# Mutating an antibody Fv against a DsrE family protein

The target is a DsrE family protein from an unclassified Caproicibacterium.

Target sequence: MHLQVVFHVDEPEKWGLLLRNLQNLLRSSDAAAAAIEVVANGPAVSFYKVGRTDAAEHLQSLSKAGVRFCACENALRGMKISPTELLPFVQTVPSGVLELIWCQNHGFAYLKP

Starting Fv, numbered sequentially along each chain: VH: EVQLVESGGGLIQPGGSLRLSCAASGLTISRYHMHWVRQAPGKGLEWVSVLWYDGDTDYADSVKGRFTISRNNSKNTLYLQMNSLRAEDTAIYYCAREMNGALDSWGQGTLVTVSS VL: DIQMTQSPSSVSASVGDRVTITCRASQGIFRNLAWYQQKPGKAPQLLIYAAHYLQSGVPPRFSGSGSGTDFTLTITSLQPEDFASYYCQQDKGNQPATFGGGTKVEIK

Modelled complex:
Amino acid sequence: MHLQVVFHVDEPEKWGLLLRNLQNLLRSSDAAAAAIEVVANGPAVSFYKVGRTDAAEHLQSLSKAGVRFCACENALRGMKISPTELLPFVQTVPSGVLELIWCQNHGFAYLKP
Amino acid sequence: EVQLVESGGGLIQPGGSLRLSCAASGLTISRYHMHWVRQAPGKGLEWVSVLWYDGDTDYADSVKGRFTISRNNSKNTLYLQMNSLRAEDTAIYYCAREMNGALDSWGQGTLVTVSS
Amino acid sequence: DIQMTQSPSSVSASVGDRVTITCRASQGIFRNLAWYQQKPGKAPQLLIYAAHYLQSGVPPRFSGSGSGTDFTLTITSLQPEDFASYYCQQDKGNQPATFGGGTKVEIK
């Protein structure tokens, strides 16, 4: 199985469940070839701020393993968060909604905790 | 405004050593993955090395064991120590900052010529 | 290492032409692909990241598409300032980054 999955999070309190689901996925023998992306919208983008989470080293190791962590630029503006305040491996996308649509149009399974 | 300025290039004999510097302004280099990329005269771009923001490093196979990427955070400067230089290392060397999975800021390069 | 095969190696074109450049990765890289423009004697400049997002300041006549292994850069109406060399690069983040061999776009 070749996994393509996008996780969507828009509530800050759901990050814990997302990361547990991601960890469970990565235990699968198919995970080494998986395309995995995480898109944060709304207030959930605040999780990506430097100093806001004790999970930063875990997120970095996942990023080095090929997981794309994305923040919606519209959400960042709405939360008054500068891209320079984000963990360095976090990528910004112009619109989280359009990124989620792109993924689903290209065969990504959509998972929202 | 982000600026990256390379220095330390020059003419060196095979087997010699050089250290390149990349002075940064408008960014704190320890916050980003930083890269060296080279371009031999008349040729394409060749990735050389990355220094991940956490201090980890990776190298192209062609330079492993001979080149060392490093930084001095108090000077906001990236380095490339090049040992056991060969003629095929002749190139313009660029430093670059990674953002959004791409090299969005580049220096203008410094020329290294390895020749007898 | 992931090899990037870029084609064509050169193309002669006129102002106003549509130019298409392709890049193929030796293994799947999802959308971890960037496009760069380089003018003679200058450093490269980023055009497109994540396969299809335009870098700030890049004119909309540039577009990128593709995912997985096959990627395309398109210039829809070539301008005089677009005569340059173009490079793709993968940066999947878990192995050495690599560049395509380049495409030189020349005036016809």

All structures and binding outcomes here are computed predictions, and none has been measured in an experiment.

## The heavy-chain loops and light CDR-L2

The first design carries heavy p.Ile29Val, at a CDR-H1 position with no lasting contact with the target. It is predicted to be neutral, so the starting Fv remains the current lead. The valine also stays clear of the target. Elsewhere, light Tyr49 picks up a hydrogen bond to the backbone of target Thr92, to no evident benefit.

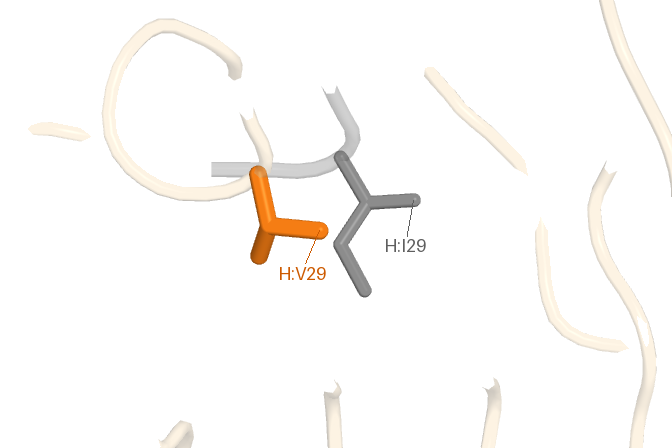
Heavy p.Ile29Val, with the old side chain gray and the new one orange; target residues, blue in the close-ups, are too distant to appear here. In every panel, a dashed line is a polar contact in that particular model; the text goes by what most predictions agree on, which may be fewer bonds.

The next design pairs heavy p.Asp54Gln with light p.Tyr53Trp. Heavy Asp54, in CDR-H2, rests against target Gln60, hydrogen bonds to it and forms a salt bridge with target Lys64. Light Tyr53, in CDR-L2, lies on target Val93 and Pro94 and hydrogen bonds to Glu99. The pair comes out far behind in the prediction, and the Fv can no longer be placed reliably. Either the lost charge or the larger ring could be responsible.

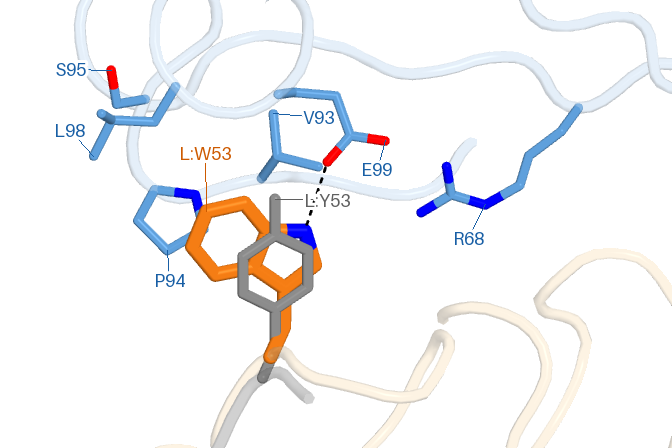
Light p.Tyr53Trp beside target Val93, Pro94, Leu98 and Glu99.

## Light CDR-L1 and the heavy-chain contacts

Light p.Phe30Ile and p.Arg31Ser change neighbors in CDR-L1. Phe30 touches target Ala35, while Arg31 leans on target Trp102 and forms salt bridges with Glu37 and Glu99, close to the like charge of target Arg68. The combination is predicted to be severely damaging. No dependable complex emerges, perhaps because shrinking both side chains takes too much surface from the loop.

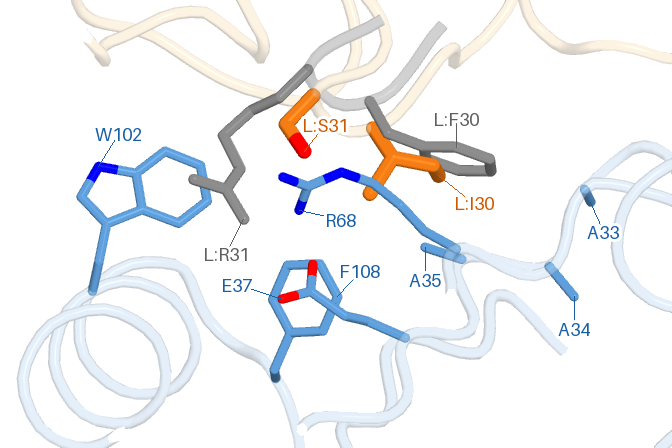
Light p.Phe30Ile and p.Arg31Ser with target Ala35, Glu37, Arg68, Trp102 and Phe108.

On the heavy chain, p.Arg31Phe comes with p.Asp54Thr. The arginine hydrogen bonds to the backbone of target Thr84, and the aspartate holds target Gln60 and Lys64. In the prediction this design falls far behind the current lead, with its position on the target unresolved. Phenylalanine cannot make that side-chain hydrogen bond, nor threonine a salt bridge, so either loss may contribute.

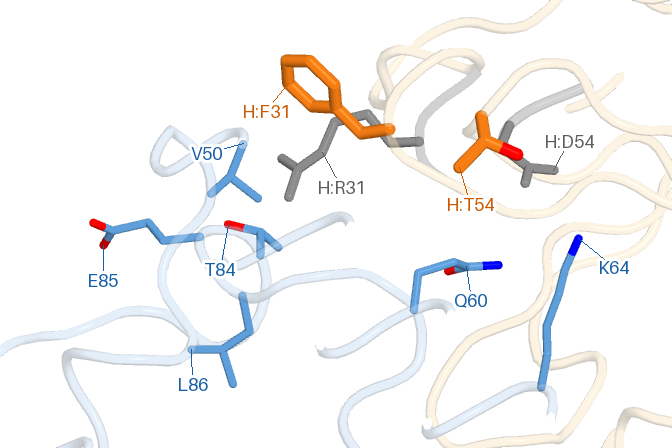
Heavy p.Arg31Phe and p.Asp54Thr with target Gln60, Lys64 and Thr84.

Light p.Ile29Val and p.Arg31Val are tried together. Ile29 has no regular partner on the target, whereas Arg31 sits among target Glu37, Glu99, Arg68 and Trp102. This design comes out ahead in the prediction and becomes the current lead, carrying both mutations forward. Light Val29 stays out of contact, Val31 nestles against target Arg68 and Trp102, and light Phe30 now reaches target Glu37. Relieving the repulsion between the arginines may outweigh the lost salt bridges, although an effect of Val29 on the loop cannot be excluded.

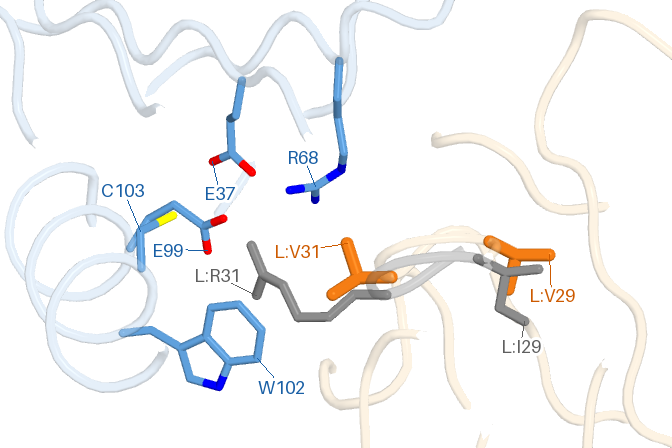
Light p.Ile29Val and p.Arg31Val with target Glu37, Arg68, Glu99 and Trp102.

Heavy p.Tyr53Leu and light p.Phe30Lys each replace an aromatic ring. The tyrosine lies against target Gln60, Pro88 and Phe89, and the phenylalanine against target Ala35, Glu37, Arg68 and Phe108. Together they are predicted to be very damaging. The binding arrangement becomes uncertain, leaving no new contacts from which to apportion the loss.

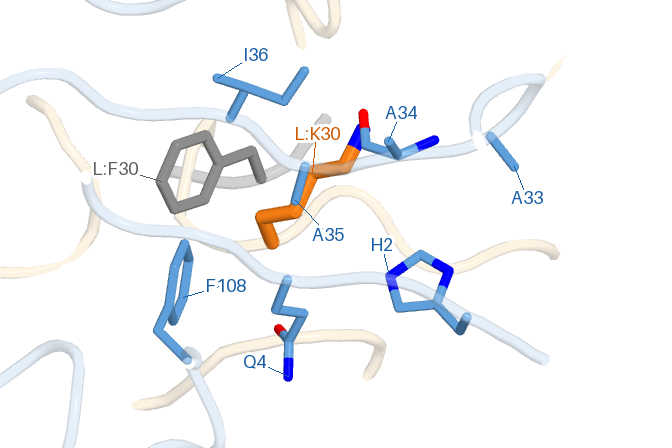
Light p.Phe30Lys near target Ala33, Ala34, Ala35 and Phe108.

## Around target Gln60, Lys64 and Pro88

Heavy p.Tyr53Leu is then made alone, changing the residue that covers target Gln60, Pro88 and Phe89. It too lands far behind in the prediction, again without a trustworthy placement, so this mutation suffices for a large loss. Leucine is hydrophobic, but probably cannot replace a broad, flat ring against proline and phenylalanine.

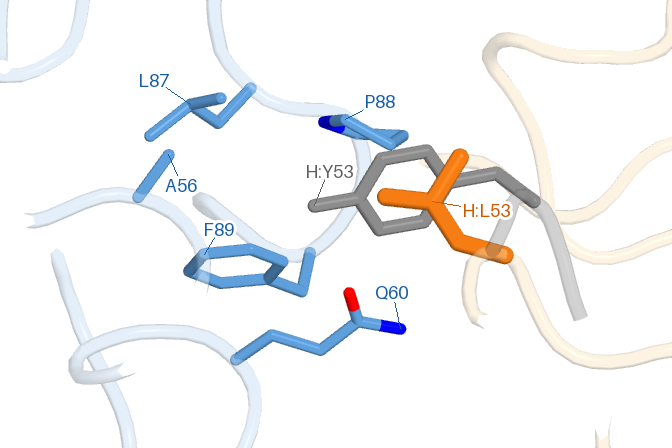
Heavy p.Tyr53Leu with target Gln60, Leu87, Pro88 and Phe89.

Heavy p.Arg31Tyr replaces the hydrogen-bond donor to the backbone of target Thr84. It is predicted to be tolerated, without displacing the current lead. The tyrosine only grazes target Pro88, while heavy Tyr53 and Asp54 gain hydrogen bonds to target Gln60. The Thr84 bond therefore looks dispensable.

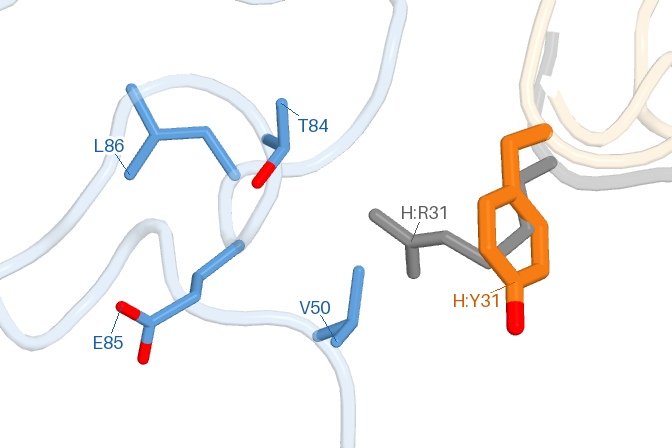
Heavy p.Arg31Tyr near target Val50, Thr84, Glu85 and Leu86.

With heavy p.Asp54Glu, the acid paired with target Lys64 grows by a methylene. The prediction puts it level with the current lead, which keeps its aspartate. The glutamate preserves the salt bridge, heavy Tyr53 gains a hydrogen bond to target Gln60, and heavy Asn100 meets target Gln91. Charge may matter more than length here, though the uncharged glutamine and threonine were each tried only alongside another mutation.

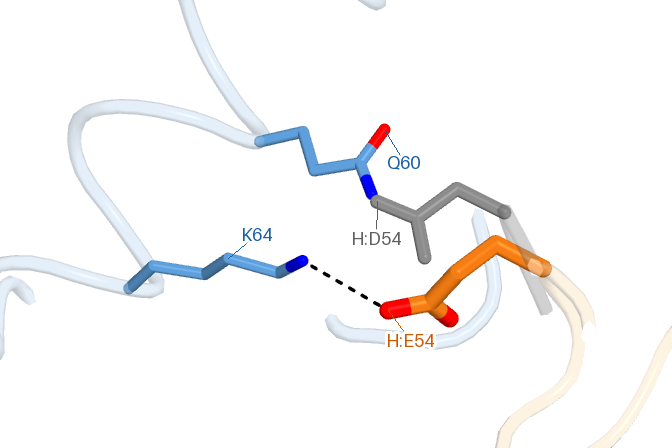
Heavy p.Asp54Glu with target Gln60 and Lys64.

In CDR-L3, light p.Asn94Gln lengthens a residue that just brushes target Lys64. The predicted outcome is essentially unchanged, and the mutation is not kept. Glutamine makes the same glancing contact, so a slightly longer amide apparently finds nothing new.

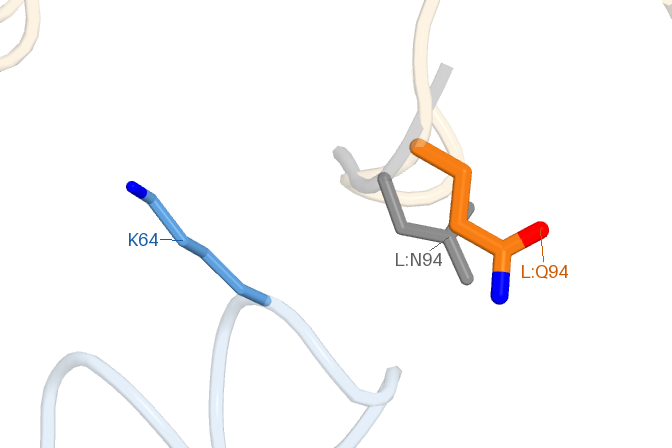
Light p.Asn94Gln next to target Lys64.

## The target surface from Gln91 to Phe108

Heavy p.Trp52Arg is combined with heavy p.Gly101Glu, in CDR-H3. The tryptophan has only a faint contact with target Gln60, as does the glycine with target Gln91. The pair is predicted to be tolerated, and the current lead stands. Heavy Glu101 lies against target Gln91 and hydrogen bonds to it, with heavy Asn100 joining in, while heavy Tyr53 and Asp54 gain bonds to target Gln60. Heavy Arg52 finds no stable partner, however, and heavy Asp56 loses its salt bridge to target Lys64. Gains and losses may cancel.

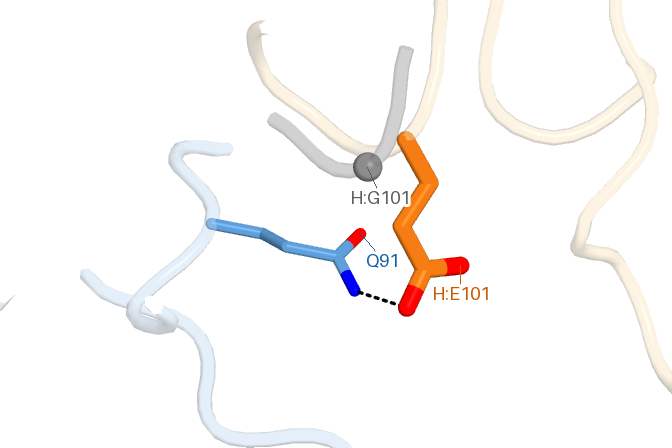
Heavy p.Gly101Glu beside target Gln91.

Another design joins heavy p.Arg31Lys to light p.Tyr53Trp. The arginine bonds to the backbone of target Thr84, and the tyrosine engages target Val93, Pro94 and Glu99. It comes out about even in the prediction and is set aside. The lysine merely skims target Thr84 and Pro88. The tryptophan keeps the tyrosine's contacts and extends its packing to target Leu98 and Glu99, and light His52 also gains a hydrogen bond to that glutamate.

Either aromatic donor thus seems to serve at light position 53. That points to heavy p.Asp54Gln as the likelier cause of the earlier loss, although the lead has changed since.

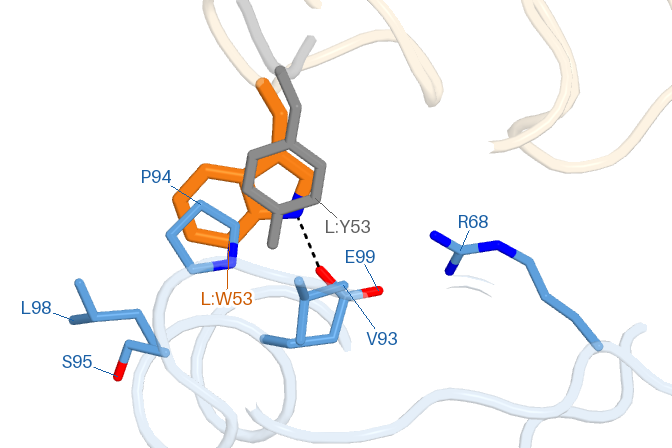
Light p.Tyr53Trp with target Arg68, Val93, Pro94, Leu98 and Glu99.

Light p.Phe30Trp enlarges the ring that contacts target Ala35, Glu37, Arg68 and Phe108. It is predicted to be advantageous and enters the current lead. The indole retains target Ala35 and Phe108, spreads onto Trp102, Cys103 and His106, and hydrogen bonds to Glu37. A wider ring with its own NH donor plausibly suits this aromatic patch edged by an acid. The gain comes even though heavy Asp54 loses its salt bridge to target Lys64.

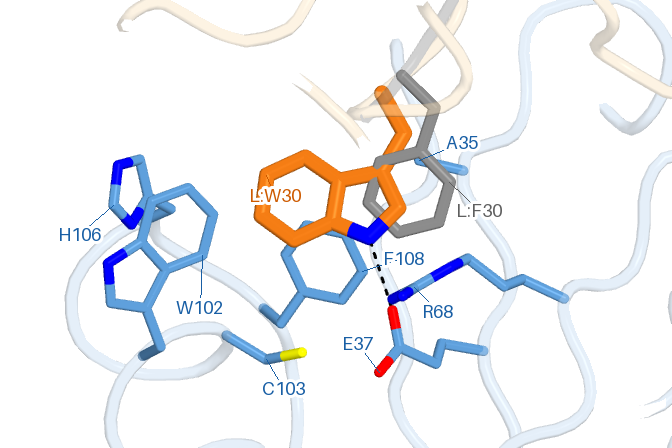
Light p.Phe30Trp among target Glu37, Trp102, Cys103, His106 and Phe108.

## Heavy CDR-H2 and light CDR-L3 at target Lys64

Heavy p.Trp52His puts a smaller ring where tryptophan now rests on target Lys64. This design comes out behind in the prediction and is dropped. Histidine makes no sustained contact, although heavy Tyr53 and Asp54 hydrogen bond to target Gln60 and the Asp54 salt bridge returns. Lost contact alone does not explain the result, since arginine also made none here and was tolerated, albeit with a partner mutation in an earlier lead.

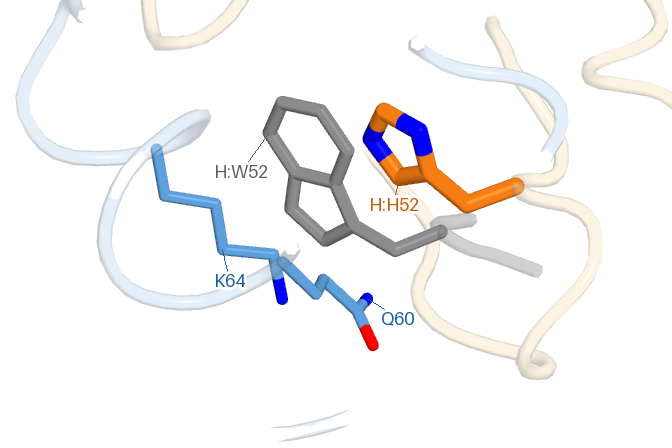
Heavy p.Trp52His with target Gln60 and Lys64.

Light p.Asn94Trp changes a residue whose backbone, in the current lead, hydrogen bonds to the backbone of target Lys64. The design comes out far ahead in the prediction and becomes the current lead. The tryptophan packs against target Gln60, Lys64 and Phe89 and hydrogen bonds to Ser63. Heavy Tyr53 and Asp54 regain their bonds to target Gln60, and the Asp54 salt bridge re-forms, while heavy Trp52 comes away from target Lys64. The indole probably covers a surface that neither asparagine nor glutamine could fill.

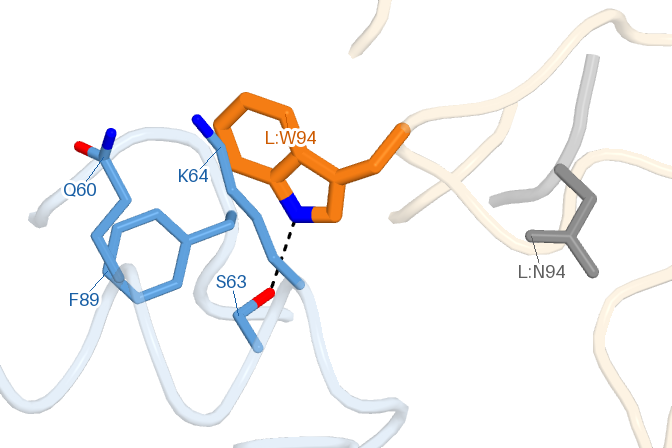
Light p.Asn94Trp, with the old binder overlaid on the new pose, beside target Gln60, Ser63, Lys64 and Phe89.

## The whole interface

The best design overall carries light p.Ile29Val, p.Phe30Trp, p.Arg31Val and p.Asn94Trp, with the heavy chain unchanged. It is far ahead of the starting Fv in the prediction, and its interface is modelled with confidence.

Final Fv: VH: EVQLVESGGGLIQPGGSLRLSCAASGLTISRYHMHWVRQAPGKGLEWVSVLWYDGDTDYADSVKGRFTISRNNSKNTLYLQMNSLRAEDTAIYYCAREMNGALDSWGQGTLVTVSS VL: DIQMTQSPSSVSASVGDRVTITCRASQGVWVNLAWYQQKPGKAPQLLIYAAHYLQSGVPPRFSGSGSGTDFTLTITSLQPEDFASYYCQQDKGWQPATFGGGTKVEIK

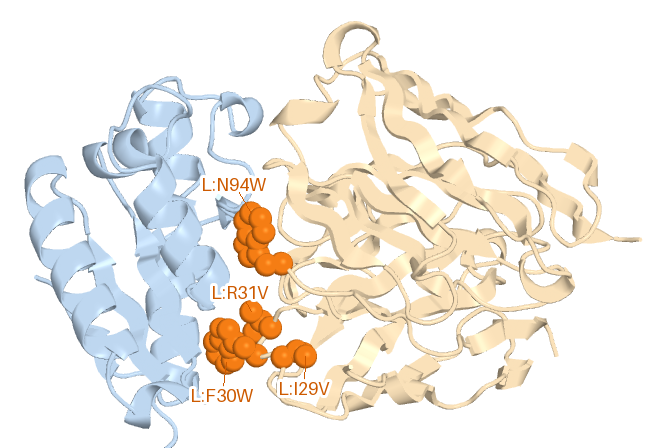
The final complex, with the target pale blue, the binder pale orange and the side chains that differ from the start as orange spheres.

Against this target, the predictions favor large aromatic side chains that can also donate a hydrogen bond. Tryptophan suits light position 94, against target Gln60, Ser63, Lys64 and Phe89, and light position 30, between target Glu37 and the rings of Trp102, His106 and Phe108. Heavy position 53 favors tyrosine over target Pro88 and Phe89, while light position 53 accepts tyrosine or tryptophan. At light position 31, beside target Arg68, valine is preferred to arginine, at least together with light Val29.

Around these, the predictions favor an acid at heavy position 54, which shares target Lys64 with heavy Asp56. Heavy Met99 on target Pro83, heavy Asn100 on target Gln91 and Thr92, and light His52 on target Trp102 complete the interface but were never varied. Heavy position 31 appears more forgiving. The changes to avoid are leucine at heavy position 53 and histidine at heavy position 52 and, on the weaker evidence of paired mutations, neutralizing heavy Asp54 or removing the ring at light position 30.